Scientist: The target is the Sigma D regulator from Gammaproteobacteria: MLTEVKSTIDEWGNVDKMISRWLLERQELIVLYCKVDGLKQFSTQDTPISVRVQALCDVLIDYVSAGHFEVYQLLMKEAEQFDDDYHKTIDRIFPLIQQSTELALDFNDRYCSAELCEKNLEQLARDLNKLGVKMVERFDLEDQLIDTLHNCHRDMVA

The starting minibinder is: PPAQVTEEMLERALAIMARVRRSGEEPTPDEWRALDEFERAATAELRYAQATGQLGAALRRLR

Predicted structure:
Amino acid sequence: MLTEVKSTIDEWGNVDKMISRWLLERQELIVLYCKVDGLKQFSTQDTPISVRVQALCDVLIDYVSAGHFEVYQLLMKEAEQFDDDYHKTIDRIFPLIQQSTELALDFNDRYCSAELCEKNLEQLARDLNKLGVKMVERFDLEDQLIDTLHNCHRDMVA
Amino acid sequence: PPAQVTEEMLERALAIMARVRRSGEEPTPDEWRALDEFERAATAELRYAQATGQLGAALRRLR
């Protein structure tokens, strides 16, 4: 009994730390997006656009991959441990997240090297805006997953 | 129109990330509030552009 309670508290805390590190990577992704999109208020952008776009692509793919292969699986496992009925939430959200993943992969395919950036430079602004809008939708869905499958348990383990 | 992402917000976010990388210590509650403010501002700007149709109009003019 006490060993199981302590183990559950430790597991919740480990998932919470993983989510926190992942959400910090989300912040890095947003920073890199702002540097490429030229949200116009920034005074220095000396780095070539292709270098900035490559950095964005690297973090974008890392963020998306960590979601699918680490974070979402940890959230579902936690939901099972708390006997939550999470399937309706997953069935609604995962198809939408998958759409944003496909757009992120397509963006990476078009811009992941200096040669590709130069080839597709004419479309970059349009593709960045599409990426940005889709990633904002994804973040909202991911926040819903975290709230319903993890944060709701905080008072139970405190 | 929504609040815009400022250079100060961006520099603060970068400073927080650099500190975490150097120390390995997670963001403090105050640091998370600054990061949340940054995310909120950036996402609000994108939502505003979508809602006003600026993205779609730009795409139609290009092709």
């Amino acid at each position: 009994m006490l060993t199981e309670v302590k183990s559950t508290i430790d597991e919740w805390g480990n998932v919470d730390k993983m989510i926190s590190r992942w959400l910090l990577e989300r912040q890095e992704l947003i920073v890199l997006y702002c540097k490429v999109d030229g949200l116009k208020q920034f005074s220095t952008q000396d780095t070539p656009i292709s270098v900035r776009v490559q950095a964005l692509c690297d973090v974008l793919i890392d963020y998306v991959s960590a979601g699918h292969f680490e974070v979402y699986q940890l959230l579902m496992k936690e939901a099972e441990q708390f006997d939550d009925d999470y399937h309706k939430t997953i069935d609604r959200i995962f198809p939408l997240i998958q759409q944003s993943t496909e757009l992120a992969l397509d963006f990476n395919d078009r811009y992941c090297s200096a040669e590709l950036c130069e080839k597709n430079l004419e479309q970059l602004a349009r593709d960045l805006n599409k990426l940005g809008v889709k990633m904002v939708e994804r973040f909202d869905l991911e926040d819903q997953l975290i709230d319903t499958l993890h944060n709701c348990h905080r008072d139970m383990v405190a | 129109p929504p609040a815009q992402v400022t250079e100060e917000m961006l520099e603060r976010a970068l400073a927080i990330m650099a500190r975490v990388r150097r120390s390995g210590e997670e963001p403090t509650p105050d640091e998370w509030r600054a990061l949340d403010e940054f995310e909120r501002a950036a996402t609000a700007e994108l939502r505003y552009a979508q809602a006003t149709g600026q993205l779609g109009a730009a795409l139609r003019r290009l092709r």

How does it sit?

Colleague: Its first helix lies along target Leu24, Glu28 and Val31 and reaches the target loop at Phe42. Its second helix meets target Gln27, Ile30, Tyr33 and Val136, and a following loop touches target Asn129. All structures and binding changes here are computed predictions, not laboratory measurements.

Scientist: The first round is L46F, where the binder's leucine rests against target Tyr33 and Gly132. Does it make the binder less effective?

Colleague: No, it is predicted to be more effective and becomes the current lead. Phe46 keeps both contacts and adds target Val133, so the larger ring probably fills this nonpolar patch better.

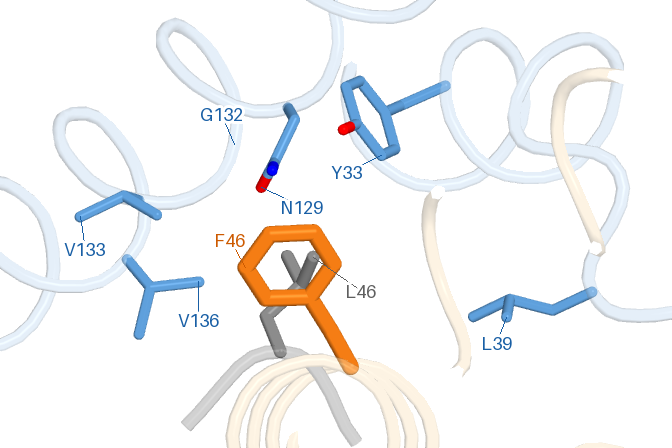
L46F, with the old side chain gray, the new one orange and target residues, including Tyr33, Gly132 and Val133, blue. These views use one predicted model apiece and draw its polar contacts as dashes; the discussion ignores those that don't recur across predictions.

Scientist: Binder Glu39 forms a salt bridge with target Arg26, hydrogen-bonds to Gln27 and touches Ile30, near the like-charged Asp143. Does binding go down after E39R?

Colleague: Yes, predicted binding drops sharply. No reliable pose emerges, though arginine plausibly turns attraction to target Arg26 into repulsion.

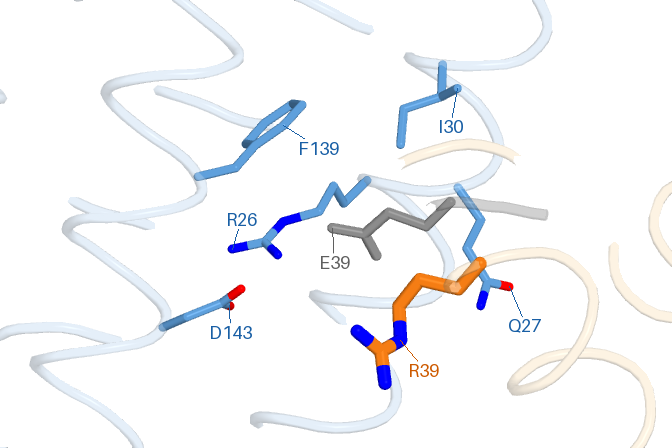
E39R beside target Arg26, Gln27, Ile30 and Asp143.

Scientist: Binder Met17, in the first helix, lies against target Gln27 and Glu28. Is M17K worth synthesizing for tighter binding?

Colleague: No, it is expected to bind far worse. The binder has no convincing placement, so contacts cannot explain the loss.

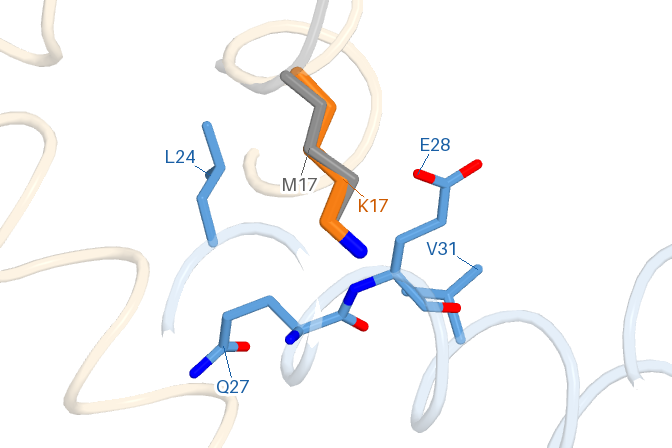
M17K among target Leu24, Gln27, Glu28 and Val31.

Scientist: Binder Trp32, in the second helix, covers target Ser20, Leu23 and Leu24. Does W32Q render the binder less effective?

Colleague: No, the prediction improves, and L46F/W32Q is now the current lead. Binder Gln32 and Asp36 both hydrogen-bond to target Gln27, while the bridge to target Arg26 and some packing disappear. Polar partners may suit that target amide well enough to outweigh the losses.

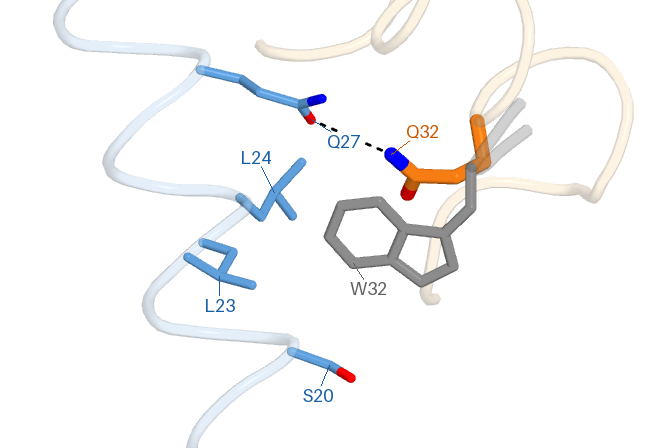
W32Q with target Ser20, Leu23, Leu24 and Gln27.

Scientist: In the binder's loop, Leu55 leans on target Asn129 and makes a backbone hydrogen bond to it. Does binding fall with L55S?

Colleague: Yes, the modelled fall is large. Serine only grazes that asparagine, suggesting that the loop needs a bulkier side chain here.

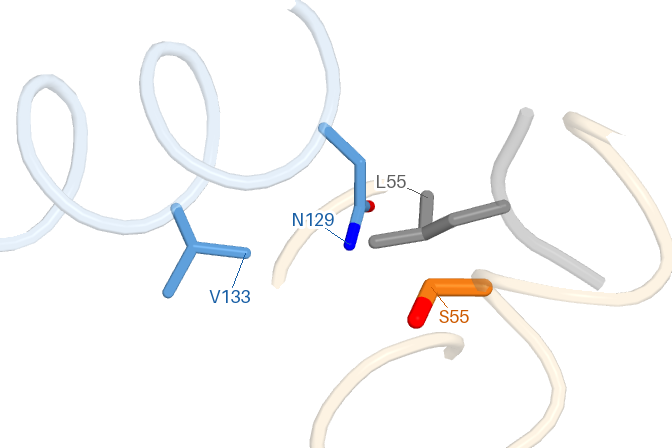
L55S near target Asn129 and Val133.

Scientist: Binder Arg47 contacts target Val136 and forms a salt bridge with target Asp140. Is R47N worth making?

Colleague: No, its predicted binding is much weaker. Asparagine loses the bridge and hardly reaches the valine, and contacts with target Lys40 and Gln41 vanish elsewhere. Lost packing or lost charge could be responsible.

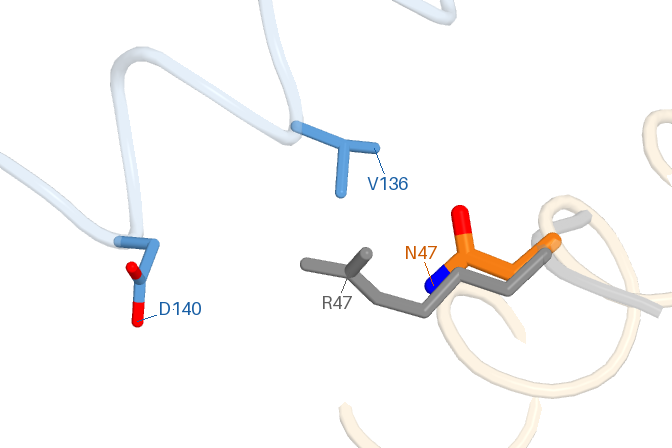
R47N beside target Val136 and Asp140.

Scientist: Back at binder Leu55, which sits against target Asn129, does L55F make the binder less effective?

Colleague: No, it is predicted to be about equally effective, so the current lead keeps leucine. Phenylalanine still presses on that asparagine without the backbone hydrogen bond, suggesting that packing matters more than the bond.

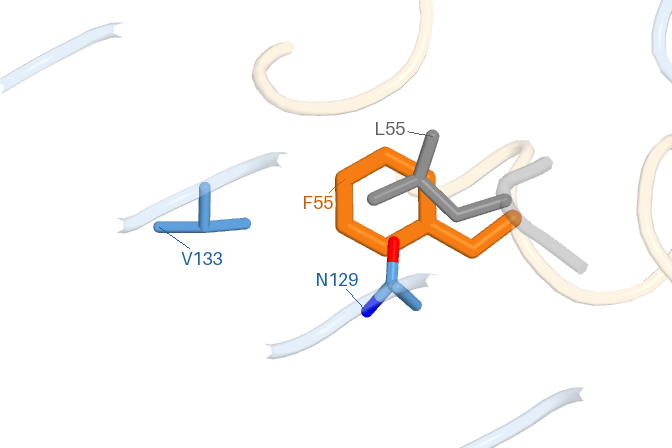
L55F near target Asn129 and Val133.

Scientist: Binder Glu7 touches target Phe42 and hydrogen-bonds to target Ser43. Does binding decline after E7R?

Colleague: Yes, steeply in the prediction, and no dependable pose remains. The target's loop, which carries Lys40, may disfavor an incoming positive charge, but that is conjecture.

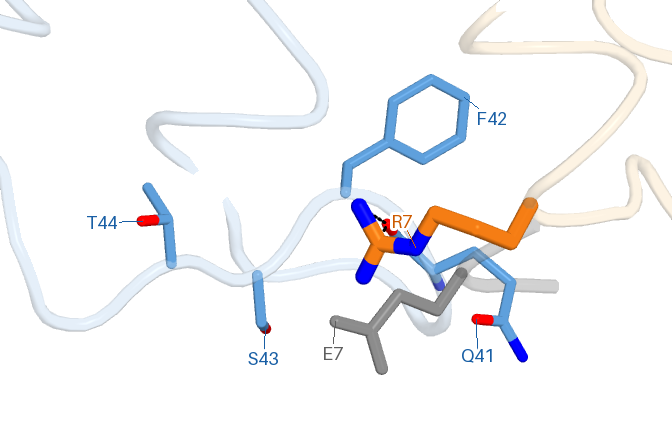
E7R with target Gln41, Phe42, Ser43 and Thr44.

Scientist: Gln54 in the binder's loop only brushes target Leu39. Would Q54F merit synthesis?

Colleague: No, computed binding is far worse. The ring finds no lasting partner and the binder shifts, regaining the bridge to target Arg26 but losing contacts with target Lys40, Gln41 and Asn129. The damage is probably indirect.

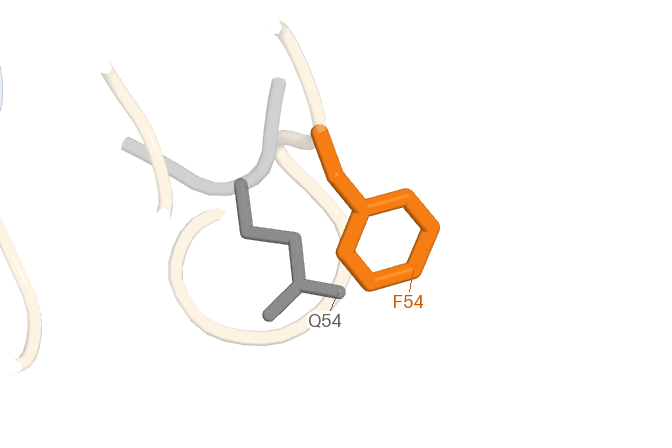
Q54F, with the old binder laid onto the new pose and no target residue close enough to draw.

Scientist: In the current lead, Met17 touches target Leu24, Gln27 and Glu28. Does M17F leave the binder less effective?

Colleague: No, it is modelled as more effective, making L46F/W32Q/M17F the current lead. Phe17 keeps those neighbors and adds target Val31, probably because a broad ring covers more of the helix. Elsewhere, binder Val5 gains target Leu39 and Phe42, and binder Leu10 gains target Cys34, although binder Gln4 and Glu7 lose some contact.

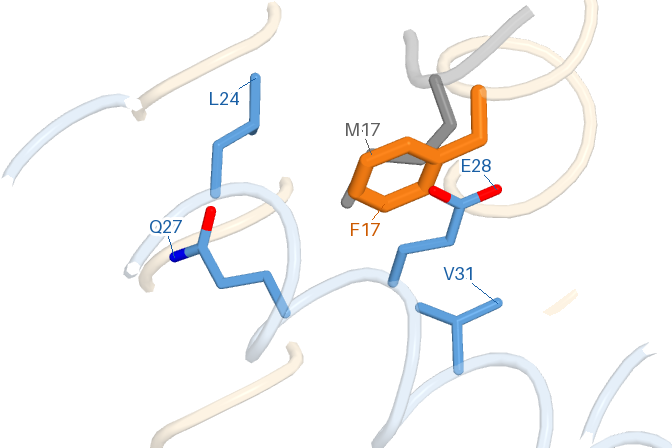
M17F among target Leu24, Gln27, Glu28 and Val31.

Scientist: With binder Phe17 covering that patch from target Leu24 to Val31, does binding go down after F17H?

Colleague: No, predicted binding stays level, and phenylalanine is retained. Histidine covers the same residues and hydrogen-bonds to the backbone of target Glu28. Binder Arg21 gains a bridge to target Glu25, while the new packing by binder Val5 and Leu10 goes. A more polar flat ring apparently serves too.

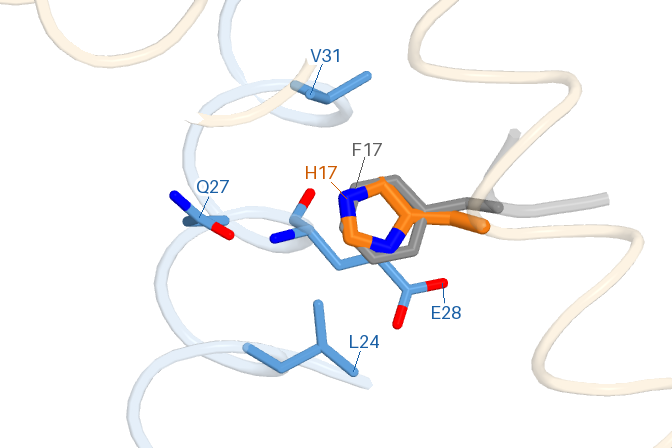
F17H with target Leu24, Gln27, Glu28 and Val31.

Scientist: Binder Leu35, in the second helix, scarcely meets target Leu24 and Gln27. Is L35F worth synthesizing?

Colleague: No, it is expected to bind much worse. Phenylalanine reaches target Ile30 and Cys34, but the pose moves and binder Val5 and Leu10 lose packing. The extra bulk may push the first helix out of position.

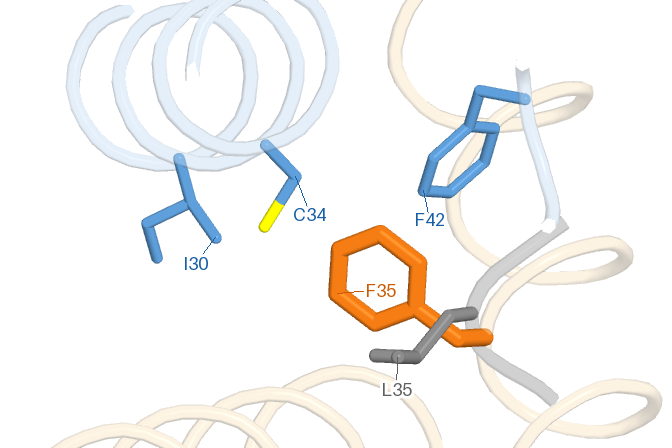
L35F, with the old binder laid onto the new pose, near target Ile30, Cys34 and Phe42.

Scientist: Returning to the binder's ring over target Leu24, Gln27, Glu28 and Val31, does F17N make it less effective?

Colleague: Yes, far less, by prediction. Asparagine holds only target Glu28, and binder Val5 and Leu10 lose packing. Since histidine is tolerated, lost coverage is a likelier cause than polarity alone.

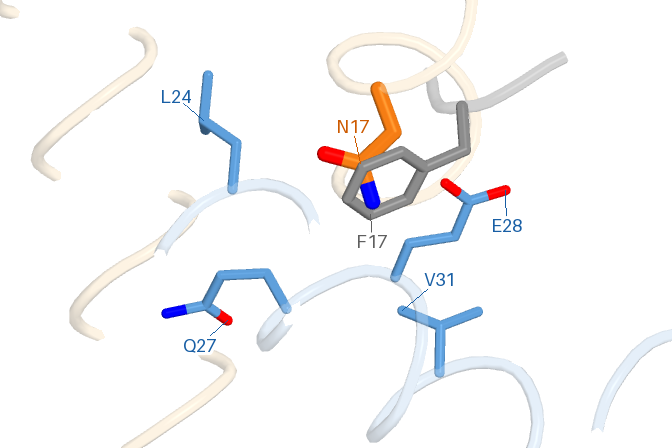
F17N among target Leu24, Gln27, Glu28 and Val31.

Scientist: Binder Glu7 now just hydrogen-bonds to target Ser43. Does binding drop with E7L?

Colleague: No, modelled binding holds steady, and the current lead stands. Leucine trades that bond for contact with target Phe42, while binder Val5 loses its hold on the target loop. The negative charge seems dispensable, even though arginine fares badly.

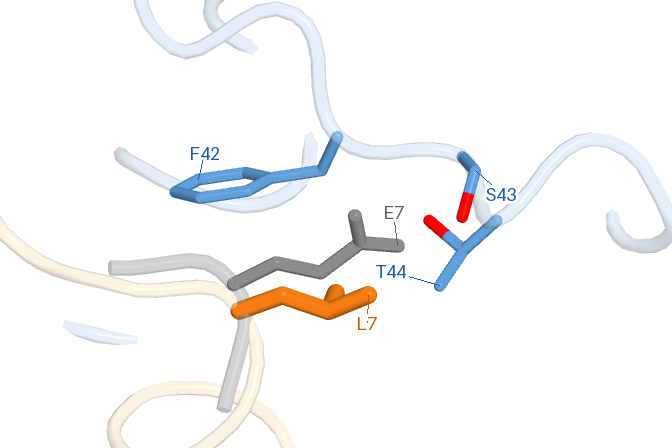
E7L beside target Phe42, Ser43 and Thr44.

Scientist: Binder Arg47 still engages target Val136 and Asp140. Is R47L worth making for tighter binding?

Colleague: Probably not; predicted binding looks unchanged, so arginine stays. Leucine gives up the salt bridge but keeps the valine contact, and binder Glu7 gains contacts with target Phe42 and Ser43. Set beside asparagine, this suggests that nonpolar reach to target Val136 is what counts.

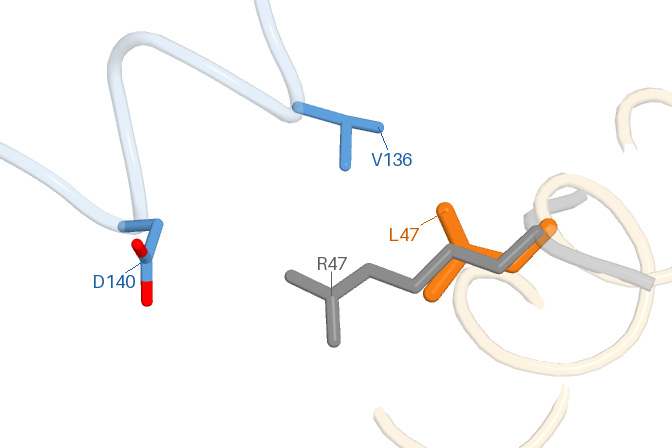
R47L beside target Val136 and Asp140.

Scientist: Binder Ala13, in the first helix, touches target Val31. Does A13S render the binder less effective?

Colleague: No, it is computed to be about as effective, and the mutation is not carried forward. Serine keeps the contact, probably because it is similarly small.

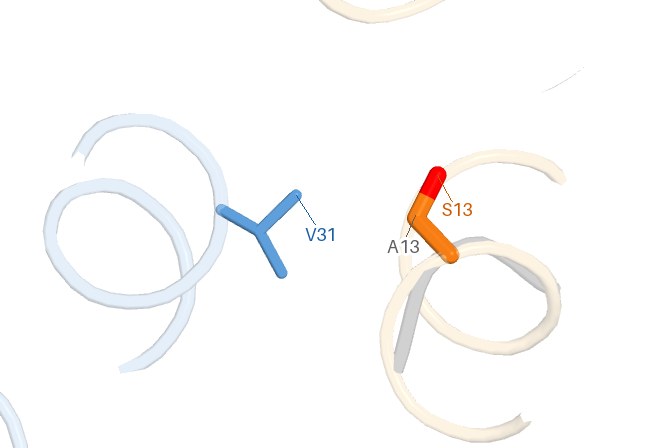
A13S next to target Val31.

Scientist: Gly56 in the binder's loop has no consistent contact with the target. Does binding go down after G56S?

Colleague: No, it is predicted to stay level, and glycine remains. Serine finds no stable partner either, which may be why it matters little.

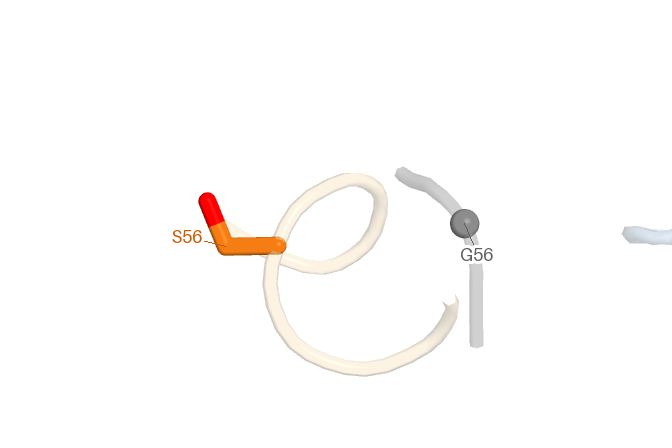
G56S, with the old binder laid onto the new pose and no target residue near enough to show.

Scientist: Which design ranks best overall?

Colleague: L46F/W32Q/M17F, which has a confidently modelled interface and is predicted to bind far better than the start. Its sequence is: PPAQVTEEMLERALAIFARVRRSGEEPTPDEQRALDEFERAATAEFRYAQATGQLGAALRRLR

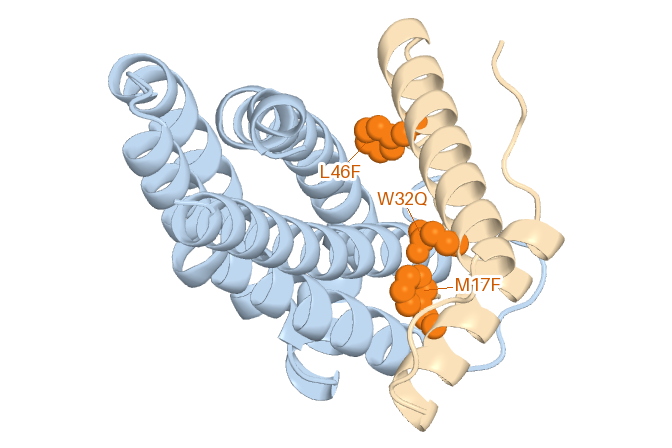
The whole final complex, with the target pale blue, the binder pale orange and side chains that differ from the start as orange spheres.

Scientist: What does this target want from a binder?

Colleague: The predictions favor broad packing with a few well-placed polar groups. They favor a flat ring at binder position 17, over target Leu24 to Val31, and phenylalanine at 46, against target Tyr33, Gly132 and Val133. Binder Leu10, Leu14 and Phe38 also surround target Val31, though no round varies them. Glutamine at binder position 32 joins binder Asp36 and Glu39 in hydrogen-bonding to target Gln27. Binder positions 47 and 55 appear to need enough nonpolar bulk to reach target Val136 and Asn129, respectively.

On the binder, the predictions disfavor arginine at 7 or 39, lysine at 17, and short polar side chains at 17, 47 or 55. They also disfavor phenylalanine at 35 or 54, where replacing a residue with little target contact shifts the pose.